Mutating a minibinder against a melon dirigent protein

The target is a dirigent protein from melon (Cucumis melo), or possibly one domain of it. Its binding site consists mainly of β-strands, one of which offers backbone hydrogen bonds to a strand of an 88-residue minibinder.

Target sequence: MGLRKEKLSHLRLYWQDIQSGKNPTSVQIVPPASNTSSTKFGLIQMINDALTATSDPKSKVWGRAQGFFALASQEKPAAILMAMNFAFVSGKYNGSSLTIFGRNPYMEKVREMAVIGGSGVFRFARGYAKVTTRKINSKTGDAVAEYNIYVFHY

Starting binder: GFYIKMLQYETMFEVLEKNIPSKKANIAEIILLESKDEGNLSYVKLLYTITDLDGNKTKYIVDLVLEKIGNKWKLKSIKILSKKVEKN

This is the structural model for those sequences.
């Protein structure tokens, strides 16, 4: 059998959630449970968000965050459940994925979600992602978040 | 074996990033080559690979000495043993 060396990797990627315009990457699939909820509890967004090299949405696309997020709190502060695969479409990780799953209290300055696995080069991956909002348009809901992923894999 | 310091994943990358001049990168990888603990000191040899925004890879062989102060590990010394640039 070949020798495998364990790796610790740091990935810095910019998650581009585009809800506006004629080509949104993030669309509502379930409306909030109540029109008057201050937390919009029950709202679900399906996403196919670019993961870019810089906060500029036109920068190199390393992959796509594919999955959904759901408003999962009935009281403030609002928090979402994130369920996403980071599917790589370029570079040495092309064809591999990381699975990000967790509670995202998105109004906090820095929040953490689990890396619960992956595929391809990320088989058996475990780690966490530190997440910071870099830009948010309150009128449209468009957002850019910086993901710093720290992952142990082979 | 001597990976307990890796429980502070972002701290190790922050130490390396601060102490090794490099271009801004989307990917950094660490492979432990050797390690030895002596009391509150840890002697670590790493393969540290950076992929910059243009896709060029730089590989460093690095010796670190880490010192445990309280419940945290801090860099005592760092020595770059080799550097290899691999163009995309």
């Amino acid at each position: 059998m070949g020798l495998r060396k364990e790796k610790l990797s740091h990935l810095r990627l910019y998650w581009q959630d585009i809800q506006s315009g004629k080509n949104p990457t993030s669309v509502q699939i379930v409306p909030p449970a109540s029109n008057t909820s201050s937390t919009k509890f029950g709202l679900i967004q399906m996403i196919n968000d670019a993961l870019t090299a810089t906060s500029d949405p036109k920068s190199k696309v390393w992959g796509r965050a594919q999955g959904f997020f759901a408003l999962a709190s009935q009281e403030k502060p609002a928090a979402i459940l994130m369920a996403m695969n980071f599917a790589f479409v370029s570079g040495k990780y092309n064809g591999s994925s990381l699975t990000i799953f967790g509670r995202n209290p998105y109004m906090e300055k820095v929040r953490e979600m689990a890396v619960i696995g992956g595929s391809g080069v990320f088989r058996f991956a475990r780690g966490y992602a530190k997440v910071t909002t870099r830009k948010i348009n309150s009128k449209t809901g468009d957002a850019v978040a910086e993901y710093n992923i720290y992952v142990f894999h082979y | 074996g001597f990976y307990i310091k890796m429980l502070q994943y972002e701290t190790m990358f922050e130490v390396l990033e601060k102490n090794i001049p490099s271009k801004k990168a989307n990917i950094a990888e660490i492979i432990l080559l050797e390690s030895k603990d002596e009391g509150n000191l840890s002697y670590v040899k790493l393969l540290y690979t950076i992929t910059d925004l243009d896709g060029n890879k730089t590989k460093y062989i690095v010796d670190l000495v880490l010192e445990k102060i309280g419940n945290k590990w801090k860099l005592k010394s760092i020595k770059i043993l080799s550097k290899k640039v691999e163009k995309n």

Initially, binder N26, A28 and I30 pair with the backbone of target R12, H10 and L8, respectively, while two binder helices lie against target L8 and Y150. All structures and binding effects described here are predicted by computation, not measured experimentally. Each variant is made from, and compared with, the parent, meaning the best design so far. Residues belong to the binder unless identified as the target's.

1. A28Y and L53R replace a strand alanine paired with target H10 and a loop leucine grazing target A53 and T54. The variant ranks better and becomes the parent. Y28 keeps the pairing, packs against target H10 and hydrogen-bonds to target R12, while R53 rests on target T54. Longer side chains probably help by reaching more surface, although their separate contributions are unknown.

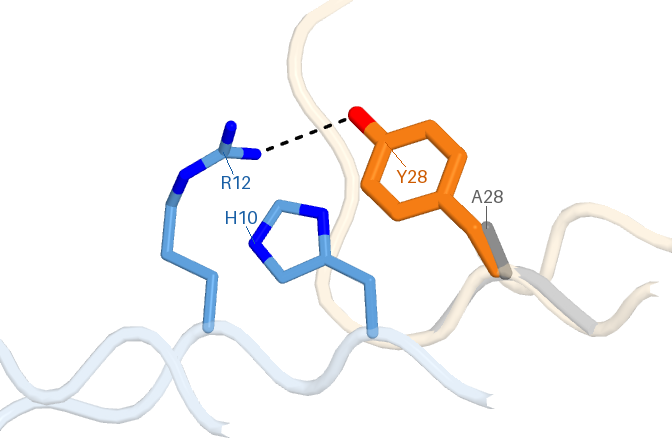
A28Y beside target H10 and R12, with the old side chain gray, the new one orange and target residues blue. These views use one predicted model apiece and draw its polar contacts as dashes; the description keeps to bonds found in a majority of the models.

2. T51I alters a strand residue that brushes target W62, and R53Q alters the loop contact with target T54. The pair is predicted to be neutral, so the parent stays. I51 packs against target K92, whereas Q53 makes only glancing contacts; gain and loss may cancel.

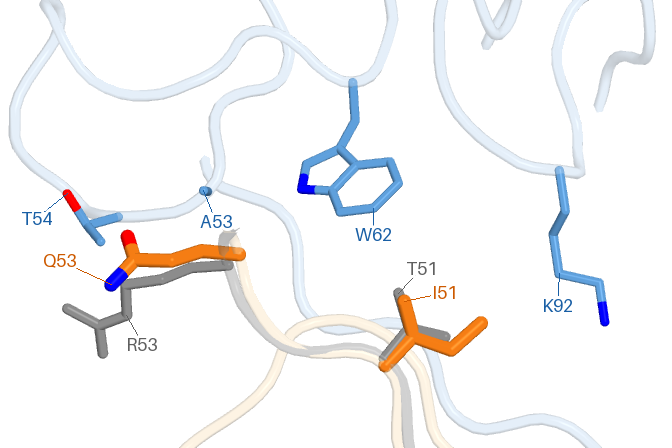
R53Q and T51I with target A53, T54, W62 and K92.

3. I27F and I31E change the pairing strand, where I27 touches target W62 and Y93, and I31 touches target K5 and K7. The calculation favors this variant, which becomes the parent. F27 additionally reaches target L11, L13 and F88, while E31 makes little contact. Fuller occupation of this hydrophobic patch is a plausible reason, though neither mutation is tested alone.

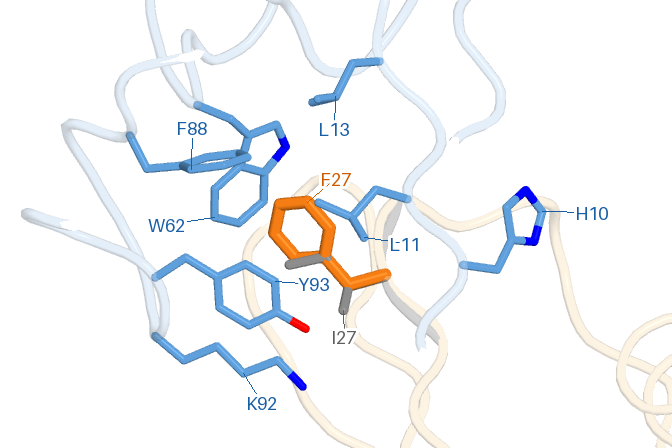
I27F among target L11, L13, W62, F88 and Y93.

4. A25K changes a loop residue whose backbone bonds to target R12, and Y28T removes the side chain contacting target H10 and R12. The result is a poorer predicted binder and is discarded. Both positions keep their backbone bonds, but T28 lacks the tyrosine's packing and side-chain hydrogen bond, which may explain the decline.

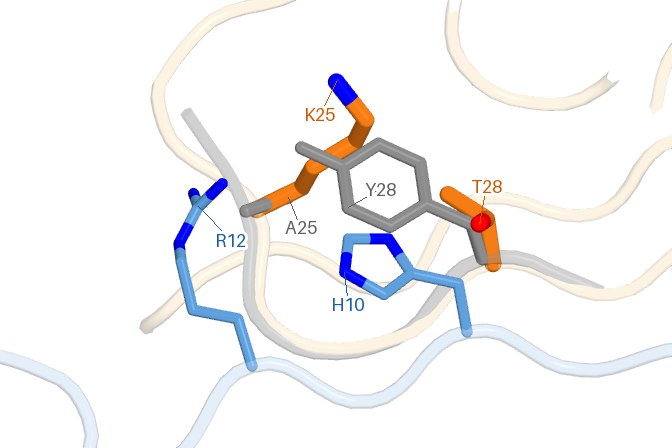
Y28T and A25K near target H10 and R12.

5. E29G and K57Q replace strand residues lying against target K7 and K92, respectively. The ranking hardly moves, and the parent is retained. Both contacts fade, but F27 and T51 now engage target K92, perhaps compensating.

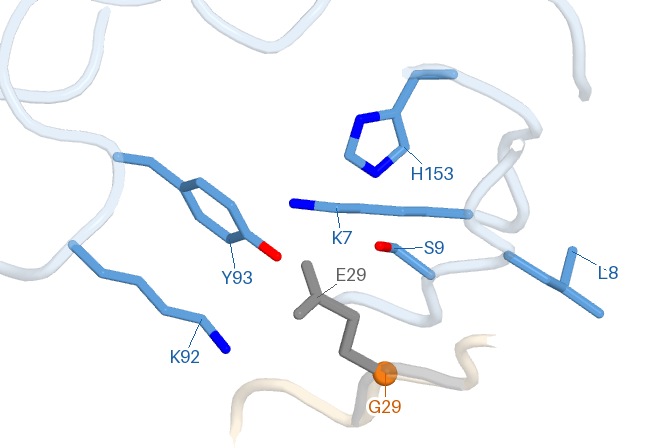
E29G with target K7, L8, S9, K92 and Y93.

6. L7V affects a helix position without steady target contact. N26Q lengthens a strand residue that hydrogen-bonds to target R12, A53 and W62. The variant ranks far worse and is dropped. Q26 makes the same kinds of contact and V7 still makes none, so these contacts do not explain the large loss.

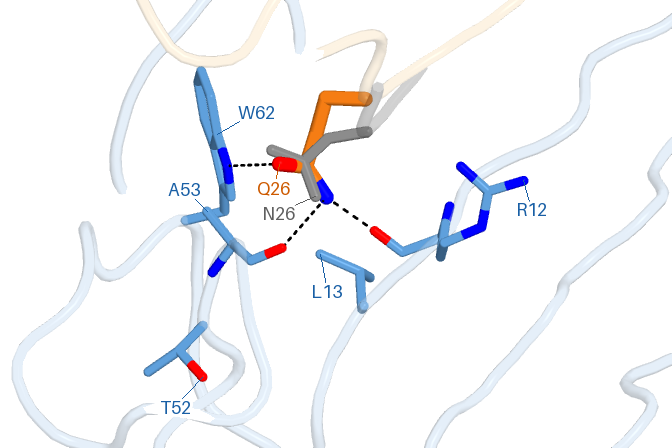
N26Q beside target R12, A53 and W62.

7. K24Q removes a positive loop charge near target R12, while Y28R replaces the ring lying on target H10. The calculation shows no clear preference, and the parent stays. R28 packs against and hydrogen-bonds to target H10, while Q24 scarcely reaches target R12. Arginine may preserve enough packing to substitute for tyrosine.

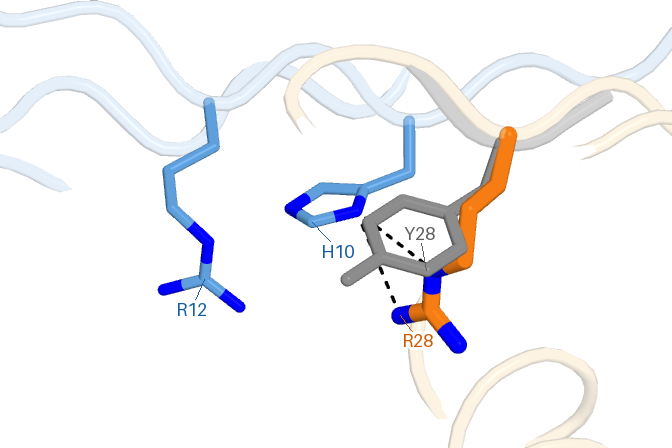
Y28R with target H10 and R12.

8. F13R and F27W replace two phenylalanines: helical F13 covers target L8, S9, H10 and Y150, and F27 occupies the hydrophobic patch. The combination is predicted to be deleterious and is not kept. R13 retains only target Y150, and W27, despite its size, loses target L13 and W62. Reduced packing at either position could be responsible.

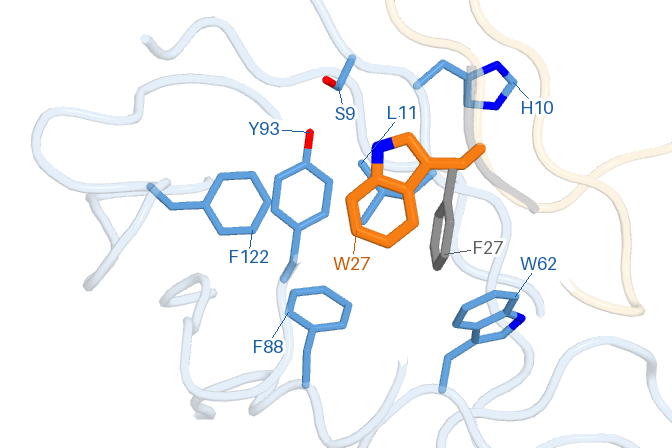
F27W among target L11, W62, F88 and Y93.

9. K24R modifies the lysine beside target R12, and F27H puts a smaller, polar ring in the hydrophobic patch. This variant ranks worse, leaving the parent in place. R24 gains a salt bridge to target E146 but approaches like charges at target R12 and R134. H27 hydrogen-bonds to target S9 and Y93 but loses target L13, W62 and F88. The polar gains apparently fail to cover these costs.

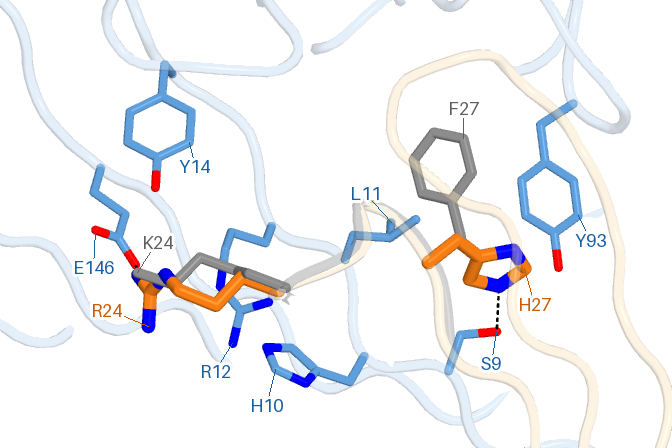
F27H and K24R with target S9, L11, R12, Y93 and E146.

10. N26I and F27Y alter the asparagine bonded to target R12, A53 and W62 and its neighbor in the hydrophobic patch. The calculation strongly disfavors the pair, which is discarded. I26 still packs but loses all the asparagine's hydrogen bonds, and Y27 loses target L13, W62 and F88. Both changes may contribute.

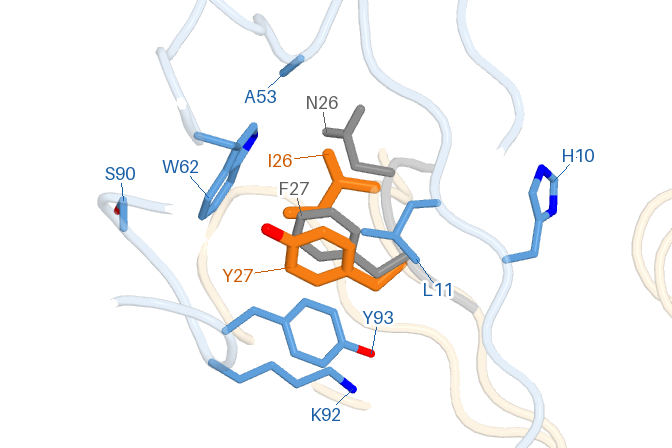
F27Y and N26I with target L11, A53, W62, K92 and Y93.

11. F13Y adds a hydroxyl to the ring contacting target L8, S9, H10 and Y150; G55M adds a side chain to a strand near target W62. The variant is a poorer predicted binder and is set aside. M55 gains packing, and Y13 bonds to the target backbone but leaves target Y150. E10 also loses its salt bridge to target K130, suggesting an unfavorable shift of the helical region.

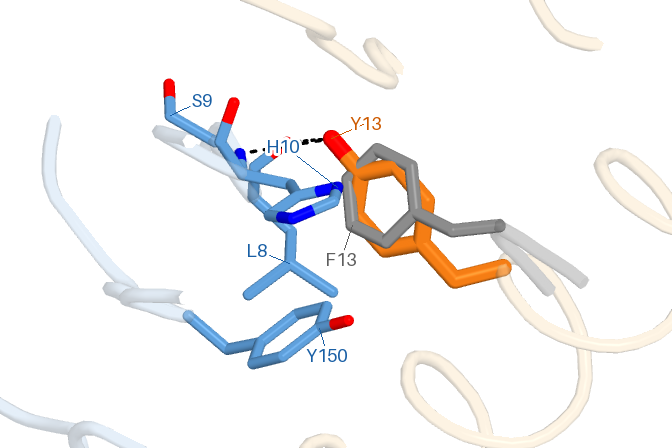
F13Y beside target L8, S9, H10 and Y150.

12. F13V shrinks the same ring position, and R53D reverses the charge resting on target T54. The variant ranks worse, so the parent stands. V13 touches only target Y150, D53 moves to target W62, and the E10 salt bridge again disappears. Valine is probably too small to cover the phenylalanine's surface, though D53 may also matter.

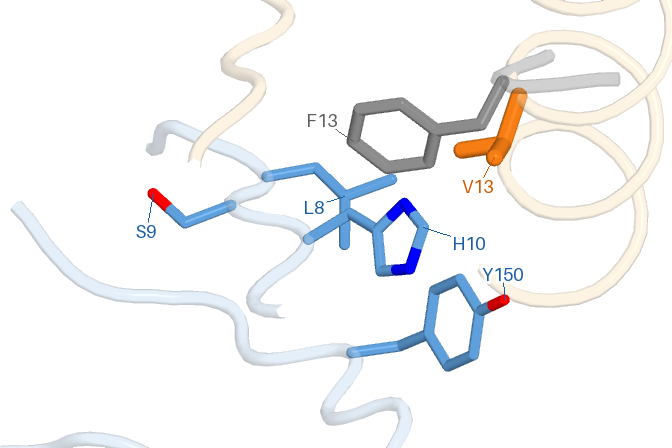
F13V with target L8, S9, H10 and Y150.

13. N26I, at the hydrogen-bonding asparagine, is now combined with E29D, which shortens a residue touching target K7. The pair is predicted to be strongly deleterious and is dropped. I26 keeps its backbone pairing with target R12 but loses the other hydrogen bonds. This loss, with that of the E10 salt bridge, may outweigh the new polar contacts from D29 to target S9, K92 and Y93.

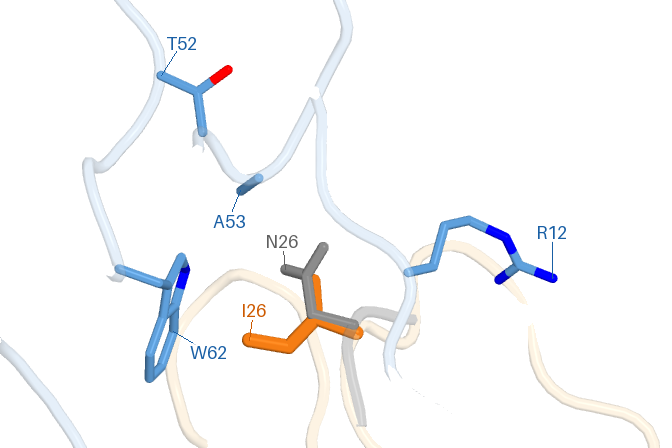
N26I beside target R12, T52, A53 and W62.

14. F13D and K24E introduce acids at the ring covering target L8 and the lysine beside target R12. The calculation disfavors the variant, and the parent remains. D13 hydrogen-bonds to target H10 but abandons target L8 and S9, a likely cost. E24 forms no steady contact, despite having the opposite charge to target R12.

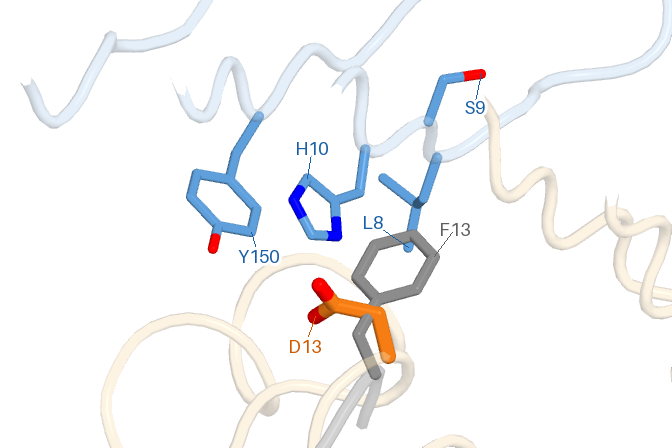
F13D with target L8, S9, H10 and Y150.

15. E10W replaces a loop glutamate that hydrogen-bonds to target Y128 and forms a salt bridge with target K130. D52S changes a strand residue grazing target W62. The variant ranks worse and is not retained. Both new side chains only skim the target, so the lost polar bonds are a plausible cause.

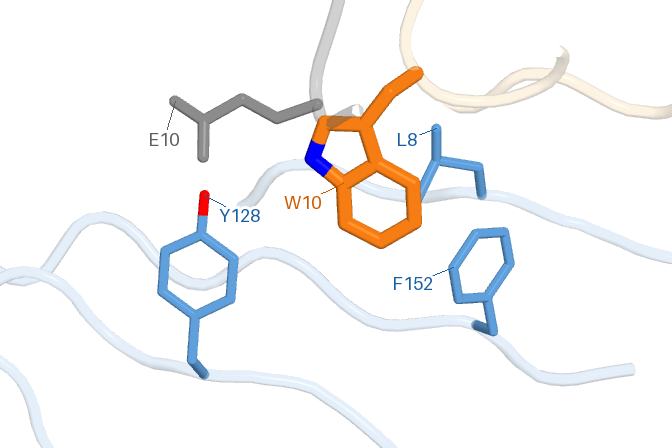
E10W near target L8, Y128 and F152, with the old binder superimposed on the new pose.

16. L7W enlarges the helix residue lacking steady target contact, and I30Q changes a strand residue that pairs with and packs against target L8. The variant is a better predicted binder and becomes the parent. Contacts at both positions are unchanged, but the F2 and Y3 backbones now bond to target E6, and I4 meets target F152. The benefit may be indirect, through repositioning of the first helix.

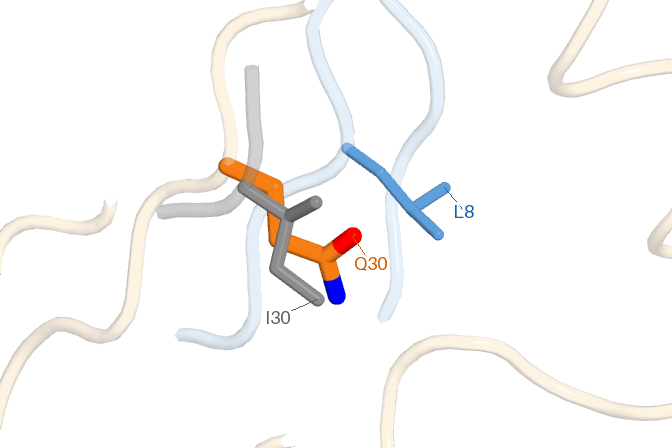
I30Q beside target L8.

17. F13W enlarges the ring between target L8 and Y150, while A25E changes the alanine whose backbone bonds to target R12. The variant ranks far worse and is discarded. W13 keeps the same partners, whereas E25 loses its bond and E17 loses one to target H10. A disturbed loop or a crowded ring could be responsible.

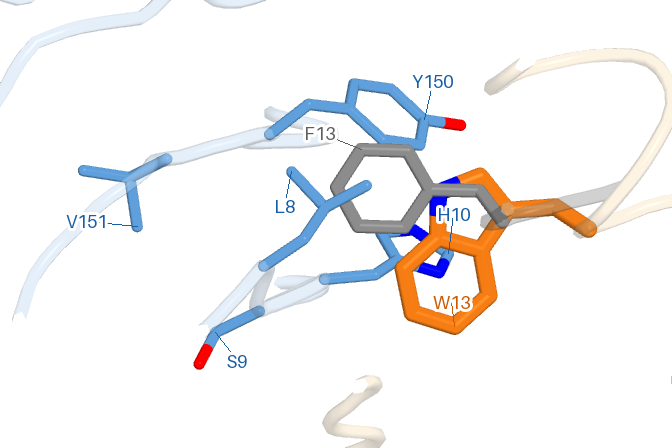
F13W among target L8, S9, H10, Y150 and V151.

18. N26P and Q30V alter strand residues paired with target R12 and L8, respectively. The result is a much poorer predicted binder, and the parent is kept. Both pairings survive, but P26 lacks the asparagine's other hydrogen bonds, V30 loses its packing, and several first-helix contacts disappear. These losses probably act together.

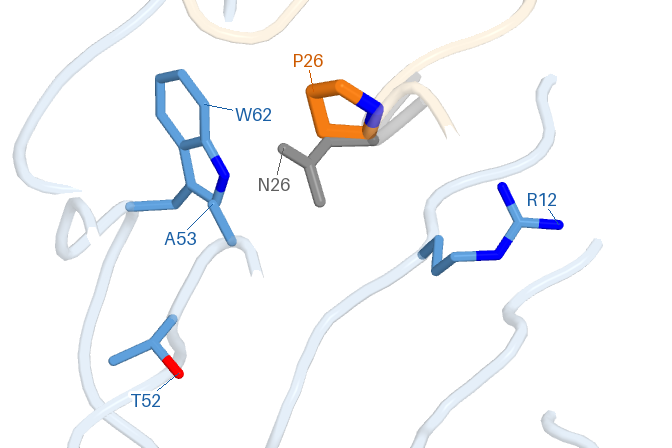
N26P with target R12, T52, A53 and W62.

The best design is variant 16, which carries L7W, I27F, A28Y, I30Q, I31E and L53R. It ranks far better than the starting binder, and its interface is predicted with confidence.

Final binder: GFYIKMWQYETMFEVLEKNIPSKKANFYEQELLESKDEGNLSYVKLLYTITDRDGNKTKYIVDLVLEKIGNKWKLKSIKILSKKVEKN

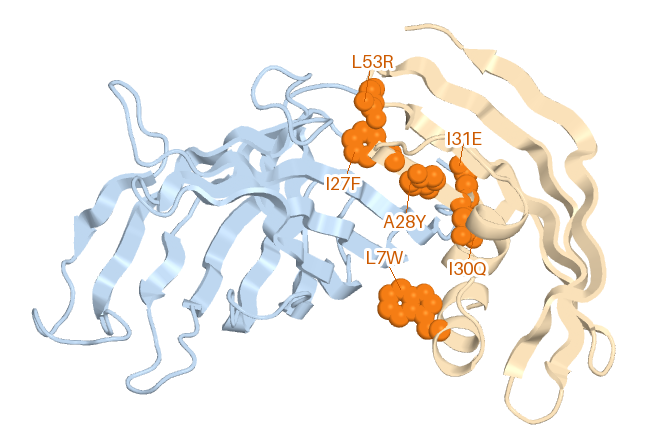
The final complex, with the target pale blue, the binder pale orange and side chains that differ from the start as orange spheres.

For this target, the predictions favor a binder strand whose positions 26, 28, 30 and 32 pair with target R12, H10, L8 and E6. They favor asparagine at 26 for compact hydrogen bonding, phenylalanine at 27 for the hydrophobic patch, and tyrosine, or perhaps arginine, at 28 to pack against target H10. Outside the strand, they favor phenylalanine at 13 spanning target L8 and Y150, alanine at 25, and a first helix that reaches target E6 and F152.

Because the mutations come in pairs, these individual preferences are inferences. Even so, every variant replacing N26 ranks far worse, and every variant replacing F13 or F27 ranks below its parent. The predictions therefore argue against changing that asparagine, even to glutamine, and against exchanging either phenylalanine for a smaller, bulkier or more polar residue, even one that adds hydrogen bonds.